The surface in question, on an MGMT family protein from Actinospica, is a stretch of helix and the loop that follows it, with a mix of small, aliphatic and acidic side chains. The binder is a helical minibinder of 86 residues. All the structures and binding effects described here come from computational prediction, and none has been measured.

Target sequence: MTGSTSRPHVAPYVERVLALVRRIPPAKVMTYGDIAEFLEQGTARQVGAAMSGYGSTVPWWRVVNASGRLPENLRGEAAAHYLAEGTPFDLVGERVRLPRCRWDGSA

Starting binder: NDDDEDEYFFEKIIDKIIRSAVISKYDFKTDDDAEDEELEAEVDKFMKLFRKELKAAYKKAKKKKKSKIKIILILIKLVKKFIKKL

In silico complex, binder last:
């Protein structure tokens, strides 16, 4: 079986991560582990690497760690997105309130 | 009315930002009805102290044609700065 060679330089796994992230609704988030579990592939760390390398074109603020946080340098911009979308978040603690906005992959 | 929509957007966004900052600073429980009056009093106190400066920053950003997201970011930075003064 031969693979396609016409795609850009993005691995099929990374494409699956990004496609899922595009589906996360406004005001909802997933953790890196949630994404790995939903795809039944990869680890939270591998999802994080995919987001770090290729996440700029997707709603990246909707993907957080288990504490509901992003890397420190992204938190200010993320907070503006959360306010615009109505995502529950702790402005001073710089994290989303995961129990109130965690998306389970359903429509 | 464009002016009415503009004022509504500012008031809505500022209320959300200030409320989030006050809740976090004073550790209010978001589901405790007994704290609602205390929360509203603290939000009103913050608003009385800083509304004029927040409105000025909003108007400046609008004049510069900043996007809604960038306007929100500017206001968040100011609220974080002001909450430390309390």
């Amino acid at each position: 079986m031969t693979g396609s060679t016409s795609r850009p330089h993005v691995a099929p796994y990374v494409e699956r991560v990004l496609a899922l992230v595009r589906r996360i609704p406004p005001a909802k988030v997933m953790t890196y582990g949630d994404i790995a579990e939903f795809l039944e592939q990869g680890t939270a760390r591998q999802v994080g690497a995919a987001m770090s390398g290729y996440g700029s074109t997707v709603p990246w603020w909707r993907v957080v760690n288990a504490s509901g946080r992003l890397p420190e340098n992204l938190r200010g911009e993320a907070a503006a997105h959360y306010l615009a979308e109505g995502t529950p978040f702790d402005l001073v603690g710089e994290r989303v309130r995961l129990p109130r906005c965690r998306w389970d992959g359903s429509a | 009315n464009d002016d009415d929509e503009d004022e509504y957007f500012f008031e809505k966004i500022i209320d959300k930002i200030i409320r989030s900052a006050v809740i976090s600073k004073y550790d209010f429980k978001t589901d405790d009805d007994a704290e609602d009056e205390e929360l509203e009093a603290e939000v009103d106190k913050f608003m009385k102290l800083f509304r004029k400066e927040l409105k000025a920053a909003y108007k400046k950003a609008k004049k510069k044609k900043k996007s809604k997201i960038k306007i929100i970011l500017i206001l968040i930075k100011l609220v974080k700065k002001f909450i430390k003064k309390l």

Each variant is made from, and compared with, the best design so far, which I call the working design. Edits always refer to the binder. At first the working design is the starting sequence, which cannot be placed on the target with confidence.

The first variant combines Leu73Gln, Ile76His and Lys80Val in helix 3, and it underperforms in silico. Neither it nor the starting design has a reliable binding mode, so there are no contacts to explain the difference. The starting sequence stays.

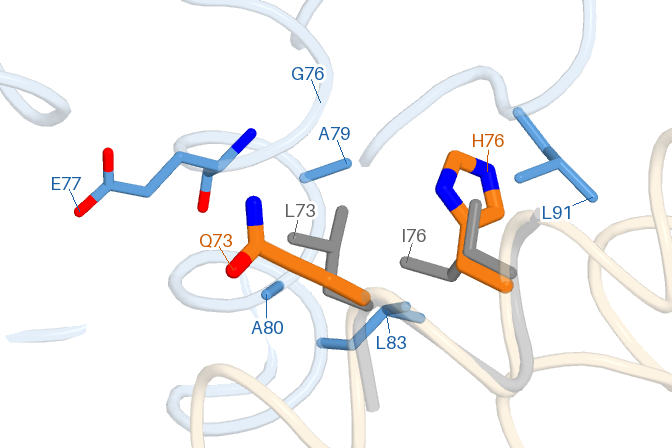
Ile76His and Leu73Gln near target Gly76, Ala80 and Leu83, with old side chains in gray, new ones in orange and target residues in blue. These views use one predicted model apiece and draw its polar contacts as dashes; the description keeps to bonds found in a majority of the models.

Ser20Ala in helix 1, together with Ile72Met in helix 3, is computed to be favorable. A well-defined complex now appears, with binder Ala20 against target Leu91 and binder Met72 against target Ala80 and Leu83. Dropping a hydroxyl and adding a flexible nonpolar chain could each suit these hydrophobic partners, but their contributions cannot be separated. Both edits carry forward.

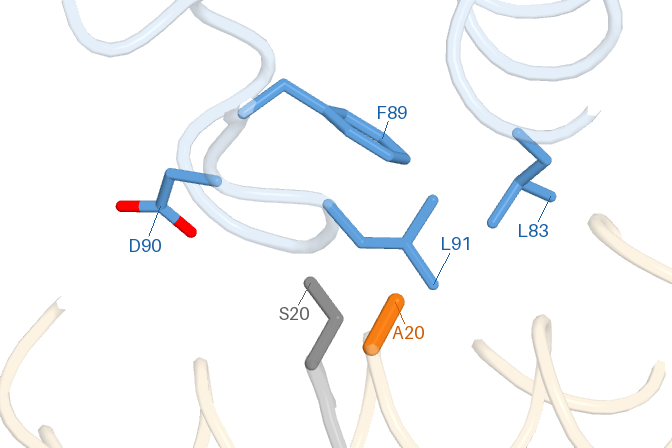
Ser20Ala with target Leu83, Phe89, Asp90 and Leu91.

Met72Trp, on its own, outperforms the working design in silico. The tryptophan keeps methionine's contacts with target Ala80 and Leu83 and extends to Ala84. Its broad ring probably helps by covering more of the nonpolar face of that helix. Trp72 is kept.

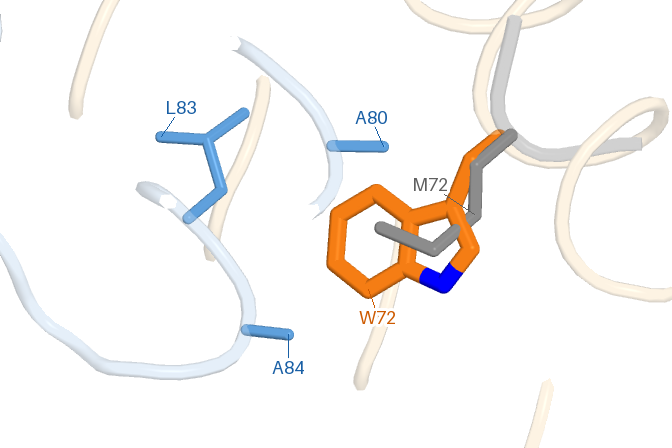
Met72Trp beside target Ala80, Leu83 and Ala84.

Ser24Lys, in helix 1, is computed to be strongly unfavorable. The serine hydrogen-bonds to target Asp90 and to the backbone of Val92, and also rests against Val92. With lysine, the binder no longer settles into a dependable position. A positive charge near an aspartate may look attractive, but the long chain presumably cannot reproduce these close-range bonds. Ser24 stays.

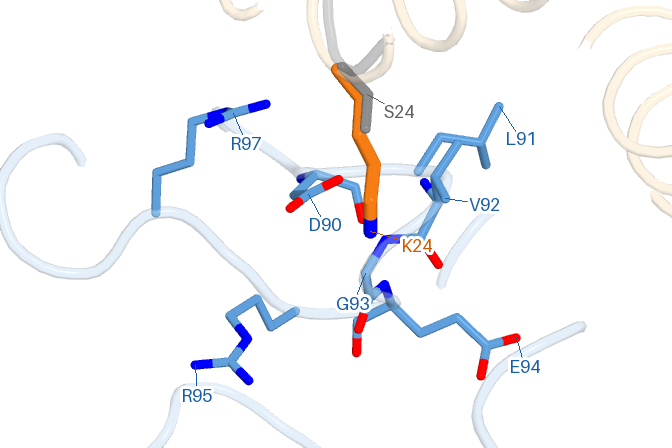
Ser24Lys, overlaid on the earlier design's pose, with target Asp90, Val92 and Glu94.

Ser24Thr also underperforms in silico, though less severely. Threonine still lies against target Val92, but it exchanges the hydrogen bonds to Asp90 and the Val92 backbone for a bond to the Leu91 backbone. The added methyl group seems to redirect the hydroxyl, so having the same functional group is not enough. The edit is dropped.

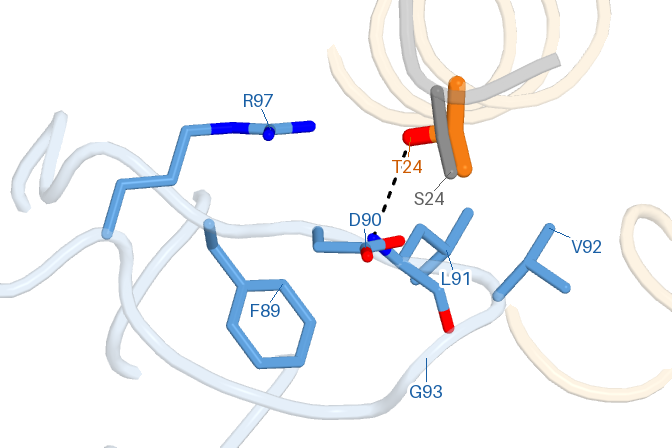
Ser24Thr alongside target Asp90, Leu91 and Val92.

Ile83Val, near the end of helix 3, is computed to be about neutral. The isoleucine only grazes target Val92, and the shorter valine has no persistent contact, which suggests that this peripheral touch contributes little. The working design keeps Ile83.

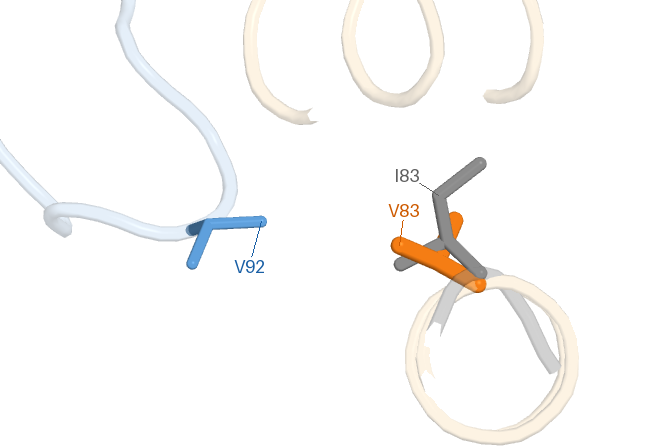
Ile83Val and target Val92.

The next variant carries Ile17Leu in helix 1, Lys29Arg in a loop and Ile76Arg in helix 3, and it underperforms in silico by a wide margin. Beforehand, binder Ile17 contacts target Leu83, Lys29 brushes target Arg100, and Ile76 covers target Ala79, Ala80 and Leu83. Afterward, no reliable complex is predicted. Forcing a charged arginine onto that nonpolar patch is a likely cause, although it is not tested alone. All three edits are discarded.

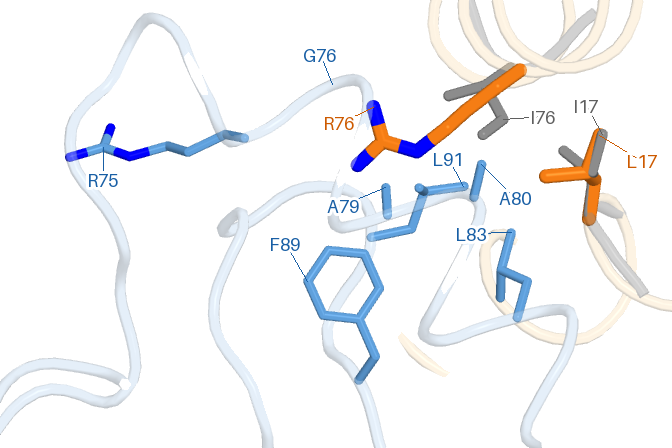
Ile76Arg and Ile17Leu, superimposed on the earlier design's pose, with target Ala79, Ala80, Leu83 and Leu91.

Lys25Gln, Lys48Arg and Leu73Ala, one in each helix, are together computed to be favorable. Binder Leu73 lies against target Gly76, whereas the alanine only skims Gly76 and Ala80. Gln25 picks up a faint contact with target Val92, and position 48 stays off the interface. Elsewhere, binder Ala20 gains contact with target Leu83. A smaller residue at 73 may let the helices settle differently, but the credit belongs to the set, and all three join the working design.

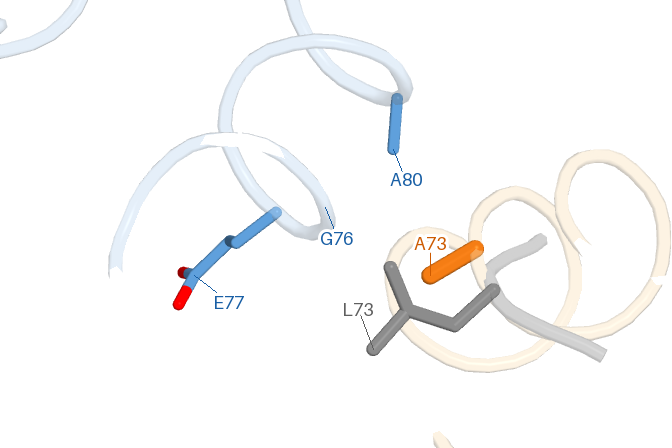
Leu73Ala opposite target Gly76, Glu77 and Ala80.

With Lys16Leu and Ile17Val in helix 1, the design underperforms in silico. Position 16 keeps a light touch on target Leu83 but loses the one on Ala84, while Val17 contacts Leu83 as isoleucine does. Binder Thr30 even gains a hydrogen bond to target Arg100. These contacts do not clearly explain the decline, and neither edit is retained.

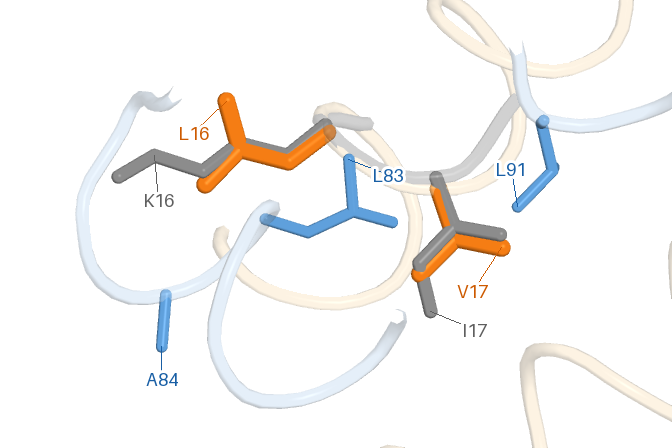
Ile17Val and Lys16Leu near target Leu83, Ala84 and Leu91.

Pairing the loop edit Phe28His with Trp72Met gives a variant that outperforms the working design in silico. Neither residue at 28 has a lasting target contact. Methionine holds on to target Ala80 and Leu83 but gives up Ala84. Elsewhere, binder Ala20 loses target Leu83, and binder Lys70 forms a salt bridge with target Glu77. Since tryptophan was preferred when position 72 changed alone, the gain may reflect an indirect effect of His28 or of the combination. Both edits carry forward.

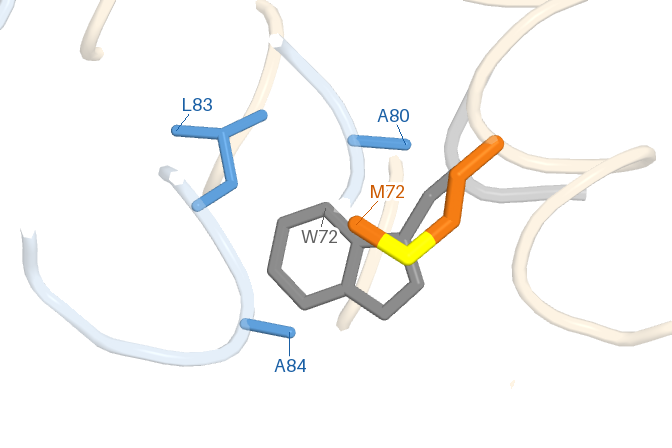
Trp72Met with target Ala80, Leu83 and Ala84.

Ile17Met plus Ser24Thr is computed to be highly unfavorable. In the working design, Ile17 lightly touches target Leu83 and Leu91, while Ser24 sits against target Leu91 and Val92 and makes its hydrogen bonds to the loop. The variant has no trustworthy placement. Threonine was already a setback alone, and methionine may compound it, though the surrounding sequence has also changed since then. Both are rejected.

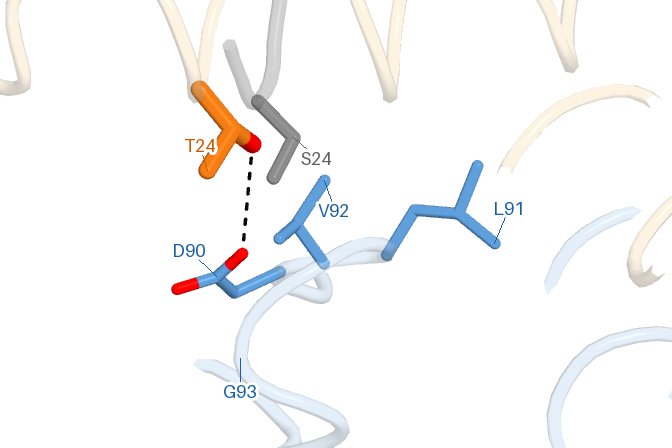
Ser24Thr by the target loop from Asp90 to Gly93.

Lys16Val and Ile69Val together underperform badly in silico. Binder Ile69, in helix 3, spans target Glu77, Ala80 and His81, and the shorter valine no longer reaches Ala80. Meanwhile Val16 makes firmer contact with target Leu83 than lysine does, and binder Ala73 closes on target Gly76. Thinner packing at 69 may outweigh those gains, but it is a modest change for so large a drop. The working design is unchanged.

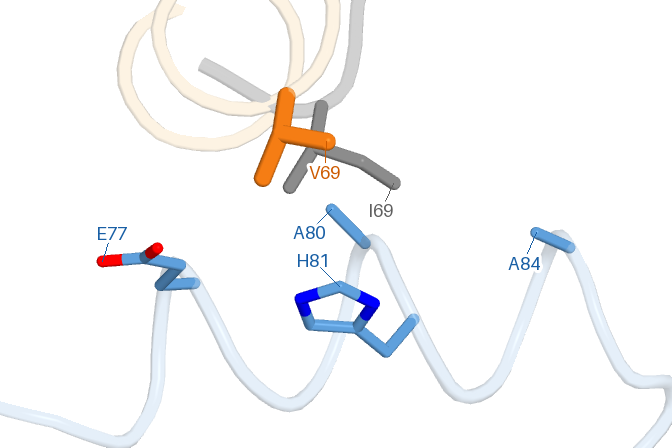
Ile69Val next to target Glu77, Ala80 and His81.

The combination of Lys16Arg, Gln25His and Met72Leu is computed to be unfavorable. Positions 16 and 25 keep their marginal contacts with target Leu83 and Val92, respectively. The visible difference is at 72, where leucine touches target Ala80 but misses Leu83, perhaps because it lacks methionine's reach. None of these edits is adopted.

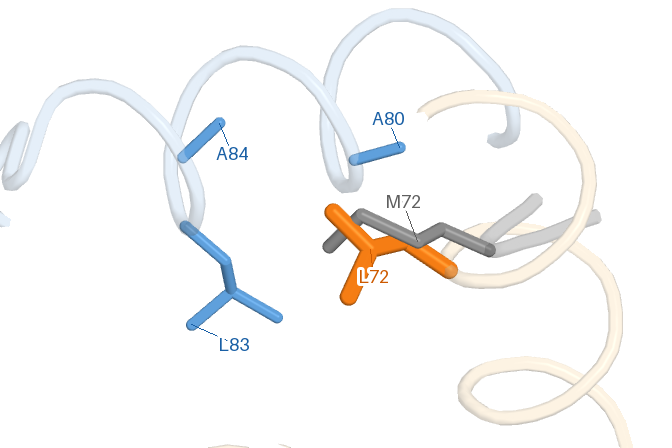
Met72Leu near target Ala80, Leu83 and Ala84.

A variant with Ala20Gln, Asp31Gly and Met72Ile underperforms in silico. Gln20 still meets target Leu91, and loop position 31 has no steady partner either way. Ile72, like leucine, keeps target Ala80 and loses Leu83. Binder Ile76 loses Leu83 as well, although binder Ile13 gains it. This again hints that reach matters at 72, with the other edits as possible contributors. The variant is set aside.

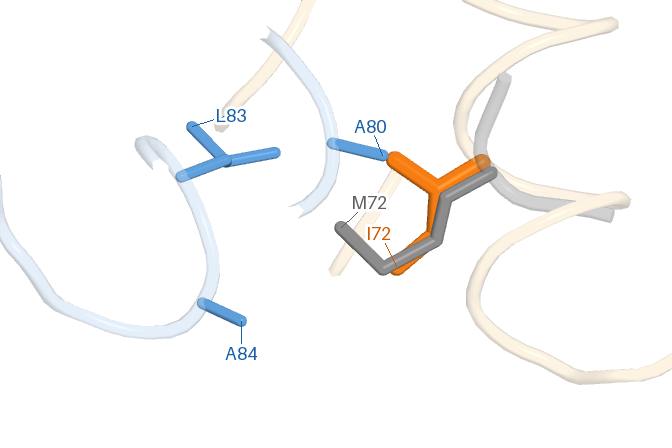
Met72Ile shown with target Ala80, Leu83 and Ala84.

Ala73Asn alone is computed to be unfavorable. Alanine just skims target Gly76, Glu77 and Ala80. Asparagine presses more fully on Gly76 and Glu77, and the salt bridge from binder Lys70 to Glu77 disappears. The larger polar side chain may disturb that pairing, so added contact at one position can cost a neighbor its interaction. Ala73 stays.

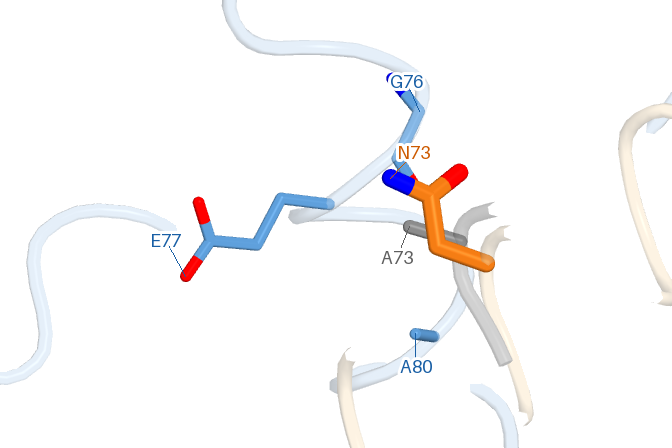
Ala73Asn facing target Gly76, Glu77 and Ala80.

Lys80Tyr, in helix 3, underperforms in silico. The lysine lies along target Leu91 and forms a salt bridge with Glu94. Tyrosine rests on Val92 and Glu94 instead, and binder Ala73 gains contact with target Glu77. Apparently these contacts do not repay the loss of both Leu91 and the charge pair. The tyrosine is not kept.

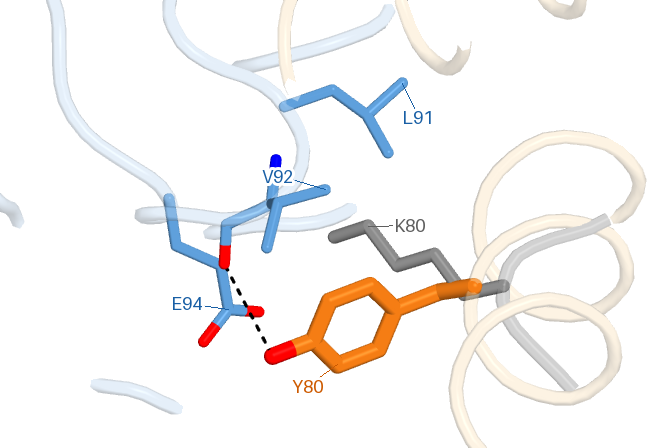
Lys80Tyr with target Leu91, Val92 and Glu94.

Ser24Leu with Ile76Val is computed to be markedly unfavorable. Leucine touches target Asp90 and Arg97 but has no hydroxyl to replace serine's hydrogen bonds. Val76 keeps target Ala79 and gains Leu91, while losing Ala80 and Leu83. Both the polar anchor and the hydrophobic packing change, so either could be responsible. Ser24 and Ile76 remain.

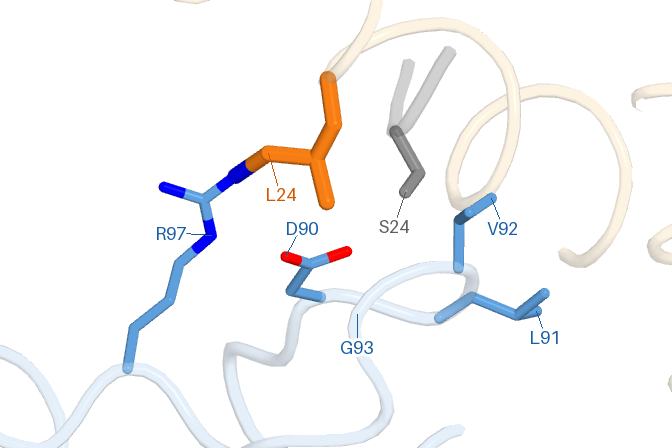
Ser24Leu among target Asp90, Leu91, Val92 and Arg97.

Lys80Leu outperforms the working design in silico. Leucine gives up the salt bridge but preserves the contact with target Leu91 and also fits against Val92 and Glu94. Binder Ala73 gains target Glu77, as it does in the tyrosine variant, so that is unlikely to be the deciding factor. More plausibly, covering both Leu91 and Val92 with an aliphatic side chain is worth more than the charge pair. Leu80 is adopted.

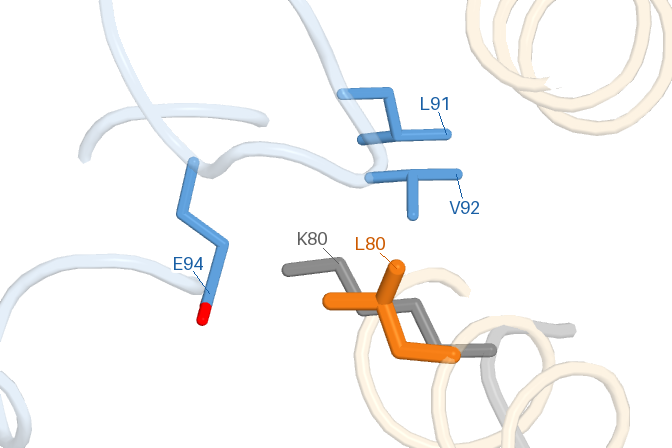
Lys80Leu beside target Leu91, Val92 and Glu94.

Asp2Asn, at the start of helix 1, makes essentially no difference in silico. Neither side chain engages the target, which fits the lack of effect from removing this charge. Asp2 stays.

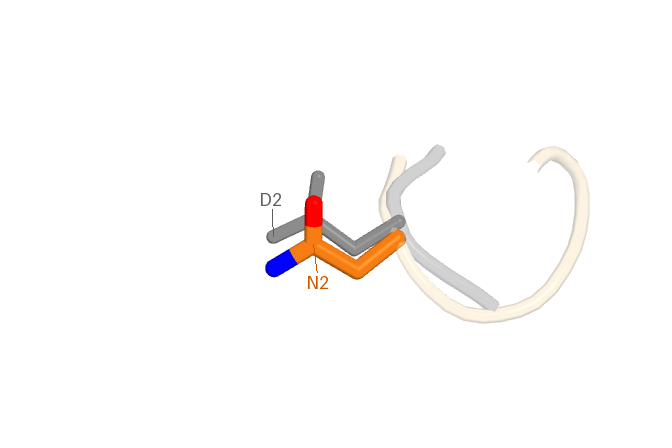
Asp2Asn, with no target residue near enough to be drawn.

The best design overall is the one obtained with Lys80Leu. Relative to the start it carries Ser20Ala, Lys25Gln, Phe28His, Lys48Arg, Ile72Met, Leu73Ala and Lys80Leu. It far outperforms the starting sequence in silico, and its interface is predicted with confidence.

Final binder: NDDDEDEYFFEKIIDKIIRAAVISQYDHKTDDDAEDEELEAEVDKFMRLFRKELKAAYKKAKKKKKSKIKIMAILIKLVLKFIKKL

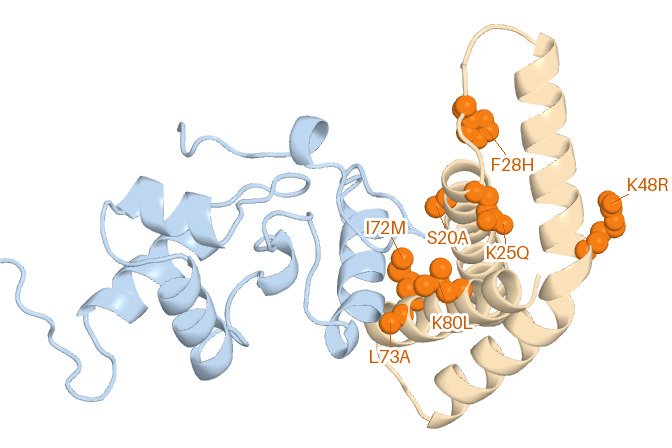
The final complex, with the target in pale blue, the binder in pale orange and side chains that differ from the start as orange spheres.

Against the target's helix, the predictions favor a largely nonpolar face on binder helix 3. Ile69 covers target Glu77, Ala80 and His81, and Ile76 covers target Ala79, Ala80 and Leu83. Position 72 does best with a hydrophobic side chain long enough to reach target Leu83, such as methionine or tryptophan. Alanine suits position 73, opposite target Gly76, and is compatible with the salt bridge from binder Lys70 to target Glu77. Against the target's loop, they favor serine at 24 to hydrogen-bond with Asp90 and the Val92 backbone, alanine at 20 against Leu91, and leucine at 80 across Leu91 and Val92.

The clearest things to avoid, based on single edits, are lysine or even threonine at 24, asparagine at 73 and tyrosine at 80. Combined edits also argue, less directly, against valine at 69 or 76, arginine at 76, and leucine or isoleucine at 72.